# Side-chain swaps in a minibinder against a DUF4404 family protein

The target was a DUF4404 family protein from Gammaproteobacteria.

Target sequence: MKDAGSKLKTLANELRQALQDEESPDQEALGLLQNLEADLHQVIEQNLSTNEMSDLLAELQTRFAVSHPVAERYIRDIIDTLGKMGI

Starting binder: SKFTAEQLMRWVENVARLLGLPASTVERLEREVERIGREGDEVTEEAIDRLIRVLERERERAERAGDESAADSIERMIRDARIYREMVREAAA

A model of the two together, with the target as the first chain:
């Protein structure tokens, strides 16, 4: 649990850096990431249901799968980490 | 950037899992992606249109069966599929 929470924070930071390093950062994706970071914080505090996060992750996966290959990898790792936590 | 059937299959698998689509619906989507992959290396807007039609038929099936949870999950995936289609359309322009 503690190791998974730390991994989620690291992955979210790496995803943020990948999106911010682009020459023309996608502002809608950055807004979705900001919401994801808040939701991940609440998951770590055990305050958020997975349904709200599932919608957000699905939209991020969709936008990143074709537009941001490096960011898509980080999202996949977040999804896998949440799955290991039973979420 | 190039849109491949392999990427589309991964997208189907990841998003369907996240949204909790029924296994039978996922199987039908995967069969359609396999057909798309046999048509060529690059996914087209028309191919995504066909995938959306599979989803719409699956939503209607779930509604007729009274499975509102499945119908809601499928509707949520249709929203994301429309985003995918727009990204394919823009990349082709």
């Amino acid at each position: 649990m503690k190791d998974a929470g730390s991994k989620l924070k690291t992955l979210a930071n790496e995803l943020r850096q990948a999106l911010q390093d682009e020459e023309s950062p996608d502002q809608e994706a950055l807004g979705l990431l900001q919401n994801l970071e808040a939701d991940l914080h609440q998951v770590i505090e055990q305050n958020l249901s997975t349904n709200e996060m599932s919608d957000l992750l699905a939209e991020l996966q969709t936008r990143f799968a074709v537009s941001h290959p490096v960011a898509e990898r980080y999202i996949r790792d977040i999804i896998d980490t949440l799955g290991k936590m039973g979420i | 950037s190039k849109f491949t059937a392999e990427q589309l299959m991964r997208w189907v698998e990841n998003v369907a899992r996240l949204l909790g689509l029924p296994a039978s619906t996922v199987e039908r989507l995967e069969r359609e992606v396999e057909r798309i992959g046999r048509e060529g290396d690059e996914v087209t807007e028309e191919a995504i249109d066909r995938l959306i039609r599979v989803l719409e038929r699956e939503r209607e099936r779930a509604e007729r069966a009274g499975d509102e949870s499945a119908a809601d999950s499928i509707e949520r995936m249709i929203r994301d599929a429309r985003i995918y289609r727009e990204m394919v359309r823009e990349a082709a322009a």

All structures and changes in binding described here were predicted by computer, not measured.

## 1. Ser69 to Glu and Asp80 to Pro

Swapping binder Ser69 to Glu and Asp80 to Pro, both in helix 4, raised predicted affinity. Asp80 had rested on target Ala58 with its negative charge near target Glu59, whereas proline only grazed target Ala58 and Thr62. Binder Arg79 gained a salt bridge to that glutamate, and binder Arg76 a hydrogen bond to target Ser54. Relief of charge repulsion seemed the likeliest explanation, since position 69 made no stable contact in either form, but neither swap was tested alone. This mutant became the current lead.

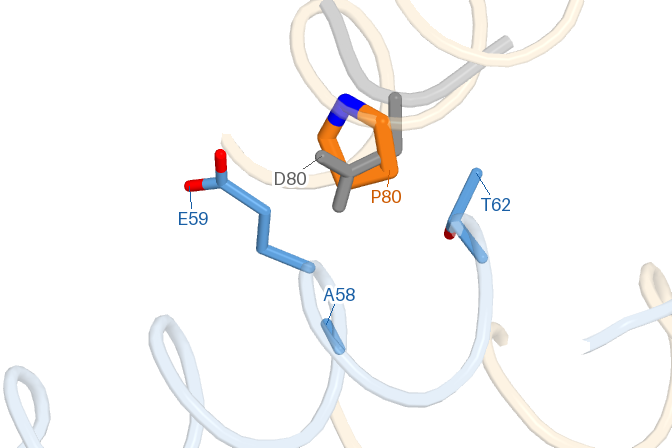
Binder Asp80 to Pro, with the old side chain in gray, the new one in orange, and target Ala58, Glu59 and Thr62 in blue. The close-ups each come from a single predicted structure, whose polar contacts are dashed; a bond that most other predictions lack is treated as absent in the text.

## 2. Val15 to Phe and Leu19 to Glu

With Val15 to Phe and Leu19 to Glu in helix 1, the binder was predicted to bind far more weakly than the current lead. Val15 had brushed target Ala58, Gln61 and Thr62, and Leu19 had lain against target Ser54 and Ala58. The mutant could not be placed reliably. The ring may have been too bulky, or the carboxylate poorly suited to covering an alanine methyl group.

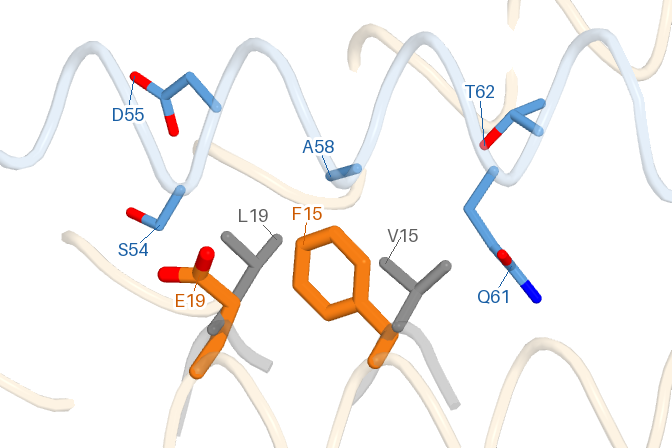
Binder Val15 to Phe and Leu19 to Glu, overlaid on the earlier pose beside target Ser54, Asp55, Ala58, Gln61 and Thr62.

## 3. Leu19 to Asn and Arg76 to Leu

Predicted affinity fell steeply on changing binder Leu19 to Asn and Arg76 to Leu. In the current lead, this helix 4 arginine formed a salt bridge with target Asp55 and hydrogen bonds with target Ser54 and the Asn51 backbone. A leucine side chain could supply none of these, and asparagine was a polar substitute at a packing position. With no dependable binding geometry, either swap could have been responsible.

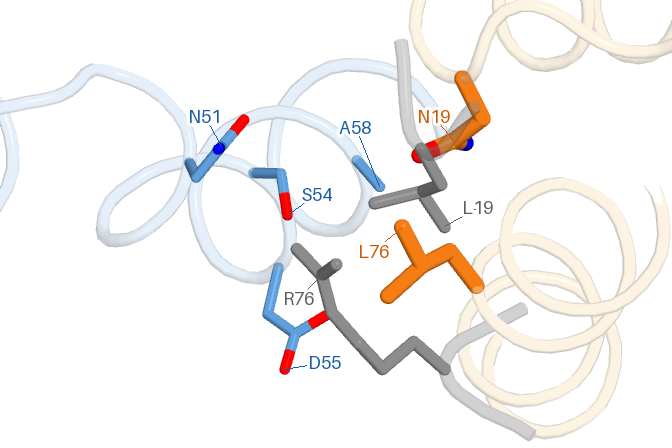
Binder Leu19 to Asn and Arg76 to Leu, with target Asn51, Ser54, Asp55 and Ala58.

## 4. Asn14 to His and Ile83 to Tyr

The mutant combining Asn14 to His with Ile83 to Tyr badly underperformed the current lead in silico. Binder Asn14, in helix 1, had leaned on target Gln61, and Ile83, in helix 4, on target Glu59 and Thr62. No convincing complex emerged, perhaps because the larger rings kept the helices from seating closely.

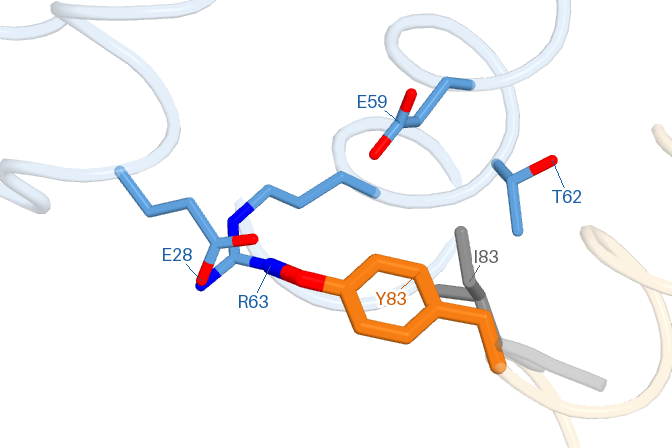
Binder Ile83 to Tyr, with target Glu28, Glu59, Thr62 and Arg63.

## 5. Gln7 to Leu and Pro80 to Leu

Changing binder Gln7 to Leu and Pro80 to Leu left predicted affinity about level. Leu7 met target Val66 as the glutamine had, and Leu80 settled against target Ala58 and Glu59. However, binder Leu19 and Arg76 lost their contacts with target Ser54, and the binder Arg79 salt bridge disappeared. Gains and losses may have cancelled, and neither swap was kept.

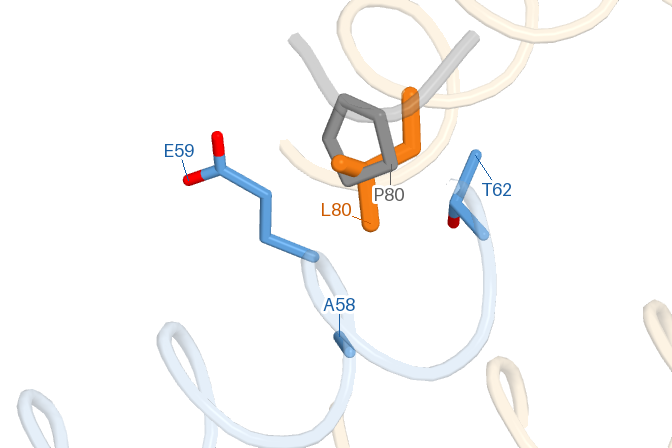
Binder Pro80 to Leu, with target Ala58, Glu59 and Thr62.

## 6. Val15 to Leu and Arg76 to Tyr

Much weaker binding was predicted for binder Val15 to Leu with Arg76 to Tyr. The mutant's position on the target was uncertain, leaving only the old contacts to reason from. Tyrosine lacked the charge to pair with target Asp55, and even leucine may have crowded the spot beside target Ala58 where valine had fitted.

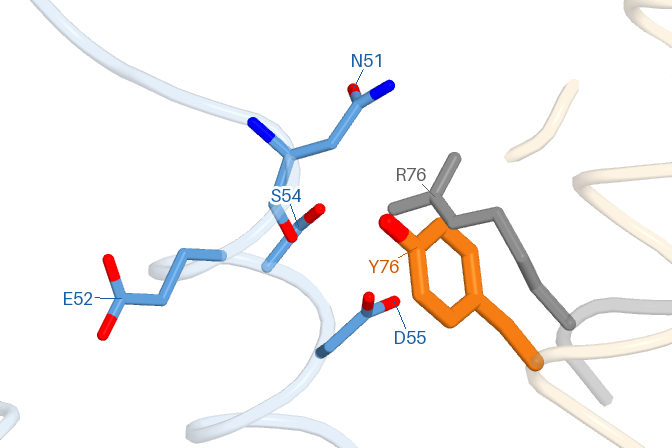
Binder Arg76 to Tyr, superimposed on the earlier pose near target Asn51, Glu52, Ser54 and Asp55.

## 7. Asn14 to Lys and Arg76 to Gln

Pairing binder Asn14 to Lys with Arg76 to Gln sent predicted affinity sharply down. No well-defined complex was found. Glutamine could donate hydrogen bonds, but it was probably a poor replacement for a longer, charged side chain facing target Asn51 and Asp55. Any cost of putting lysine beside target Gln61 could not be separated out.

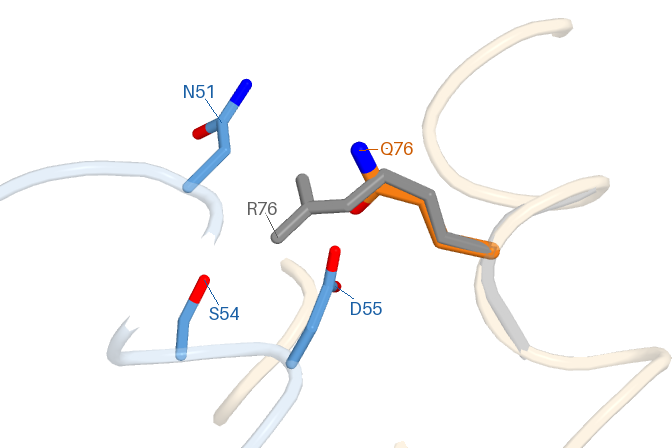
Binder Arg76 to Gln, overlaid on the earlier pose with target Asn51, Ser54 and Asp55.

## 8. Leu19 to Phe and Met87 to Pro

The binder carrying Leu19 to Phe and Met87 to Pro underperformed in silico. Phe19 retained the contacts with target Ser54 and Ala58 and also reached Asp55. Met87 had covered target Thr62 and Arg63, but proline touched target Val66 instead, while binder Gln7 lost contact with that valine. Losing the methionine's reach, or disturbing helix 4 with proline, may have outweighed anything the ring added.

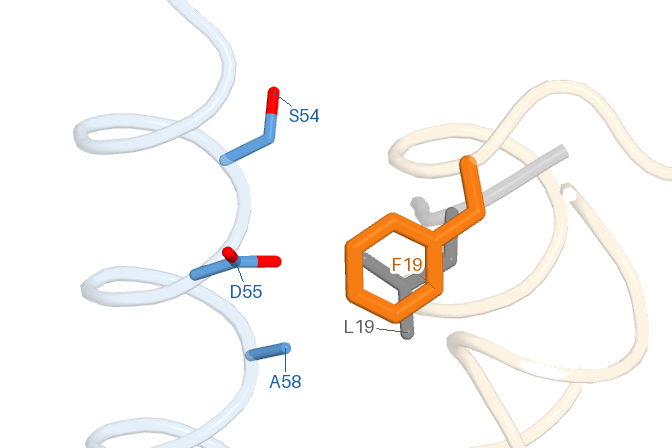
Binder Leu19 to Phe, with target Ser54, Asp55 and Ala58.

## 9. Lys2 to Asp and Pro80 to Lys

Predicted affinity fell with binder Lys2 to Asp and Pro80 to Lys. Position 2, in the opening loop, gave up a glancing contact with target Val66. Lys80 lay along target Ala58 and Glu59 and formed a salt bridge with Asp55, yet binder Arg76 lost its packing against target Asn51 and its bond to Ser54. Possibly the lysine competed with the arginine around the same aspartate.

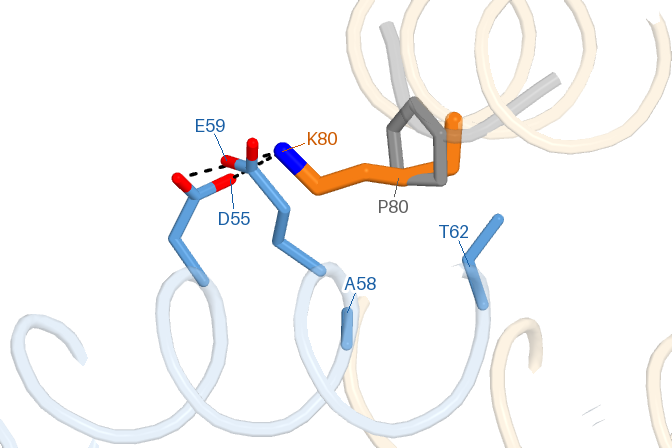
Binder Pro80 to Lys, with target Asp55, Ala58, Glu59 and Thr62.

## 10. Arg76 to Gln and Arg79 to Tyr

Swapping binder Arg76 to Gln and Arg79 to Tyr gave a mutant predicted to bind far more weakly. These arginines had paired with target Asp55 and Glu59, respectively, and the mutant had no trustworthy placement. That suggested helix 4 needed positive charge opposite this acidic stretch.

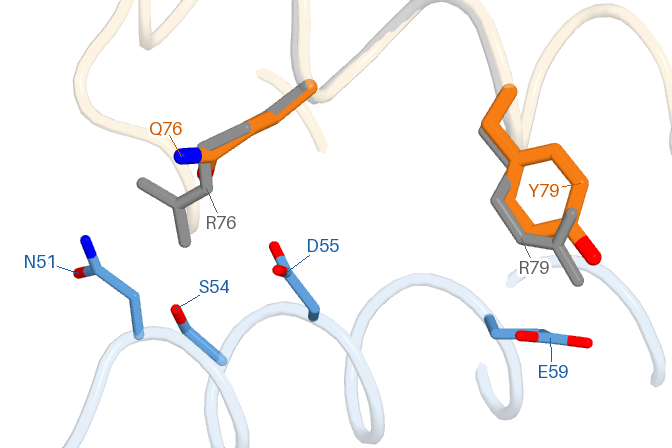
Binder Arg76 to Gln and Arg79 to Tyr, laid over the earlier pose beside target Asn51, Ser54, Asp55 and Glu59.

## 11. Gln7 to His and Val15 to Tyr

A large fall in predicted affinity followed binder Gln7 to His and Val15 to Tyr. Gln7 had rested on target Val66 and Val15 had skimmed target Ala58, Gln61 and Thr62, but the new contacts could not be established. Phenylalanine, leucine and tyrosine at position 15 had now all accompanied large losses, hinting at limited room, although each came with another swap.

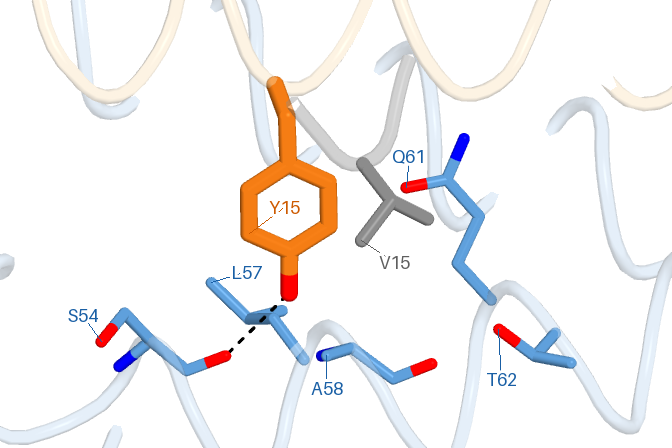
Binder Val15 to Tyr, with target Ser54, Leu57, Ala58, Gln61 and Thr62.

## 12. Leu18 to Val and Pro80 to Tyr

With Leu18 to Val and Pro80 to Tyr, the binder roughly matched the current lead in silico. Leu18, in helix 1, had sat against target Leu57, Ala58 and Ile79, and valine exchanged the Ala58 contact for Ser54. Tyr80 hydrogen-bonded to target Asp55 and covered Ala58 and Glu59. Perhaps offsetting this, binder Arg79 lost its salt bridge and binder Arg76 its packing against target Asn51. The mutant was not carried forward.

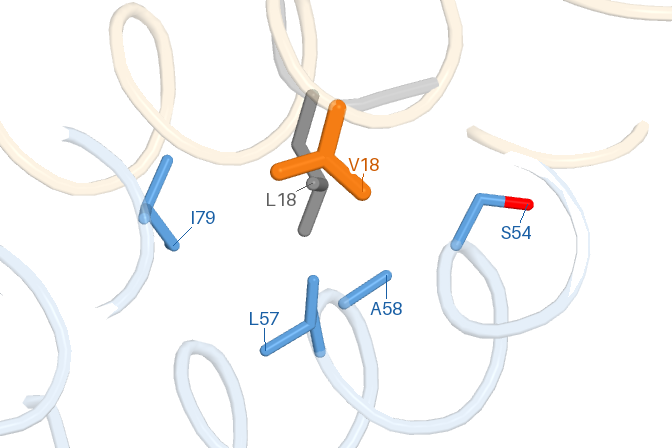
Binder Leu18 to Val, with target Ser54, Leu57, Ala58 and Ile79.

## 13. Leu19 to Phe and Arg76 to Thr

Binder Leu19 to Phe plus Arg76 to Thr greatly lowered predicted affinity. Phe19 still met target Ser54 and Ala58, but the short Thr76 made no lasting contact, and binder Arg79 and Ile83 both let go of target Glu59. Phe19 had accompanied a smaller loss in mutant 8, so the missing arginine was the stronger suspect.

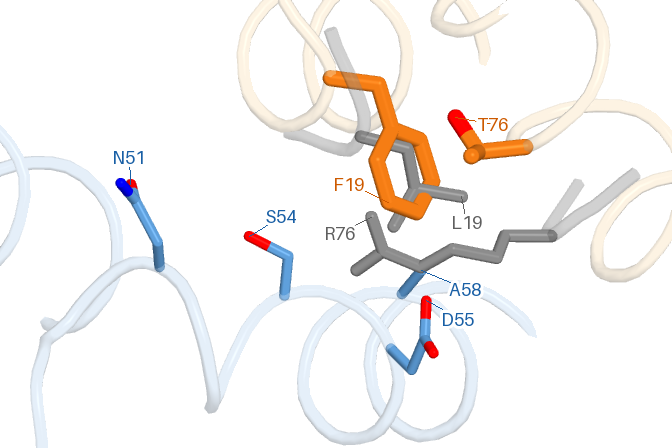
Binder Leu19 to Phe and Arg76 to Thr, with target Asn51, Ser54, Asp55 and Ala58.

## 14. Trp11 to Phe and Asn14 to His

The helix 1 mutant with Trp11 to Phe and Asn14 to His underperformed by a wide margin in silico. Both binder positions kept their packing partners, target Thr62 and Gln61, respectively. Phenylalanine, however, lacked the indole NH, and the hydrogen bond to Thr62 was gone. That loss plausibly mattered, though His14 had also featured in mutant 4 and might have shared the blame.

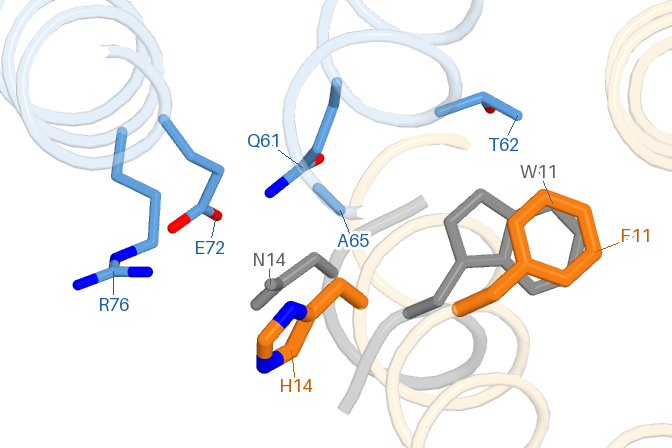
Binder Trp11 to Phe and Asn14 to His, with target Gln61, Thr62, Ala65, Glu72 and Arg76.

## 15. Ile83 to Val and Met87 to Phe

After Ile83 to Val and Met87 to Phe, the binder was predicted to bind more weakly. The shorter Val83 held target Thr62 but no longer reached Glu59, while Phe87 kept target Arg63 and traded Thr62 for Val66. The original aliphatic pair apparently followed the target's surface more closely.

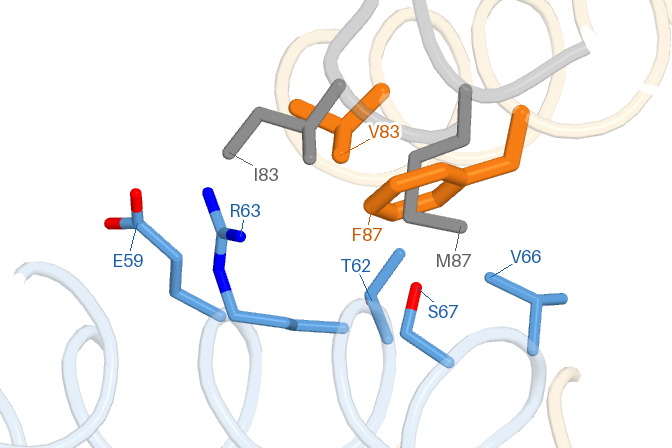
Binder Ile83 to Val and Met87 to Phe, with target Glu59, Thr62, Arg63, Val66 and Ser67.

## 16. Gln7 to Thr and Tyr84 to Ile

Predicted affinity dropped on swapping binder Gln7 to Thr and Tyr84 to Ile. Position 7 shifted from target Val66 to Ala65. Ile84 touched target Thr62 as tyrosine had, but binder Met87 came away from that threonine and binder Arg76 lost its bond to target Ser54. Other contacts formed, including binder Phe3 with target Ala65, so no clear cause stood out.

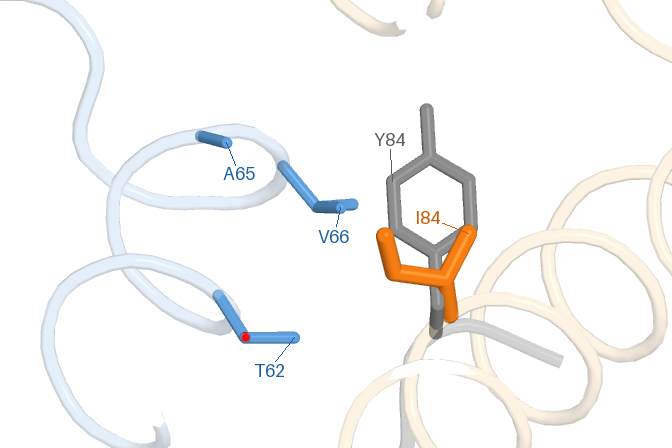
Binder Tyr84 to Ile, with target Thr62, Ala65 and Val66.

## 17. Leu18 to Val and Glu69 to Asp

The binder with Leu18 to Val and Glu69 to Asp was predicted to bind far more tightly, and it became the current lead. Val18 kept target Leu57, Ala58 and Ile79 and added Ser54, while position 69 still had no persistent partner. Binder Trp11 gained packing against target Gln61, and binder Asn14 against target Arg76. The improvement came even though binder Arg10 approached that like-charged arginine and the binder's own Arg76 lost its bond to target Ser54.

The smaller valine may have let helix 1 settle closer. Still, it had brought no net gain alongside Tyr80 in mutant 12, and an indirect contribution from Asp69 could not be excluded.

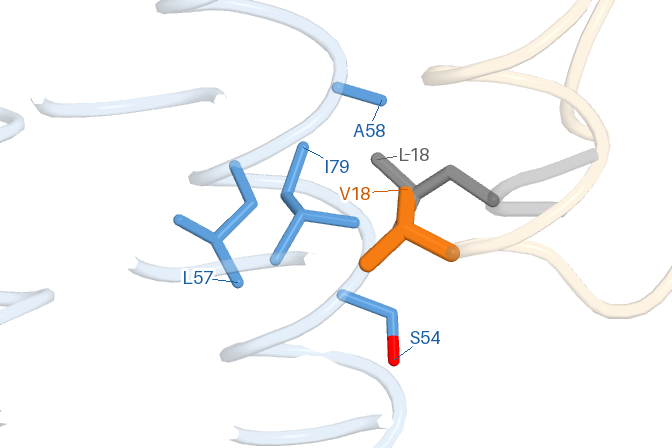
Binder Leu18 to Val, beside target Ser54, Leu57, Ala58 and Ile79.

## What the predictions favored

Mutant 17 was the best design overall, far outperforming the starting binder in silico. Its net swaps were Leu18 to Val, Ser69 to Asp and Asp80 to Pro.

Final binder: SKFTAEQLMRWVENVARVLGLPASTVERLEREVERIGREGDEVTEEAIDRLIRVLERERERAERAGDEDAADSIERMIRPARIYREMVREAAA

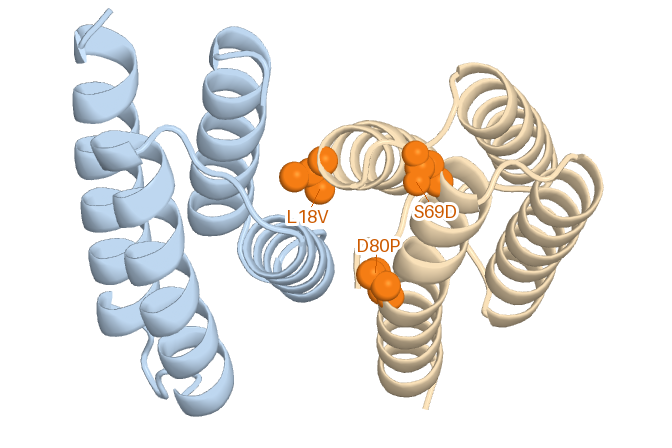
The whole final complex, with the target in pale blue, the binder in pale orange and side chains that differ from the start as orange spheres.

The predictions favored a binder that laid helices 1 and 4 around target Ala58 and Thr62, with arginines meeting nearby acids. Binder Arg76, facing target Asn51 and Asp55, had the strongest support: every mutant replacing it fell steeply, though always with a second swap. Binder Arg79 paired with target Glu59, and the untested binder Arg17 with target Asp80.

On binder helix 1, the preferred set was a hydrogen-bonding aromatic at Trp11, a small amide at Asn14, compact valines at 15 and 18, and a nonpolar Leu19. On helix 4, it was an uncharged residue at 80, with Ile83, Tyr84 and Met87 large enough to close around target Thr62.

With the caveat that all swaps came in pairs, the predictions argued against extra bulk at binder position 15, polar residues at 19, either charge at 80, and shorter side chains at 83, 84 or 87. New contacts brought no predicted benefit when they came at the expense of the helix 4 salt bridges.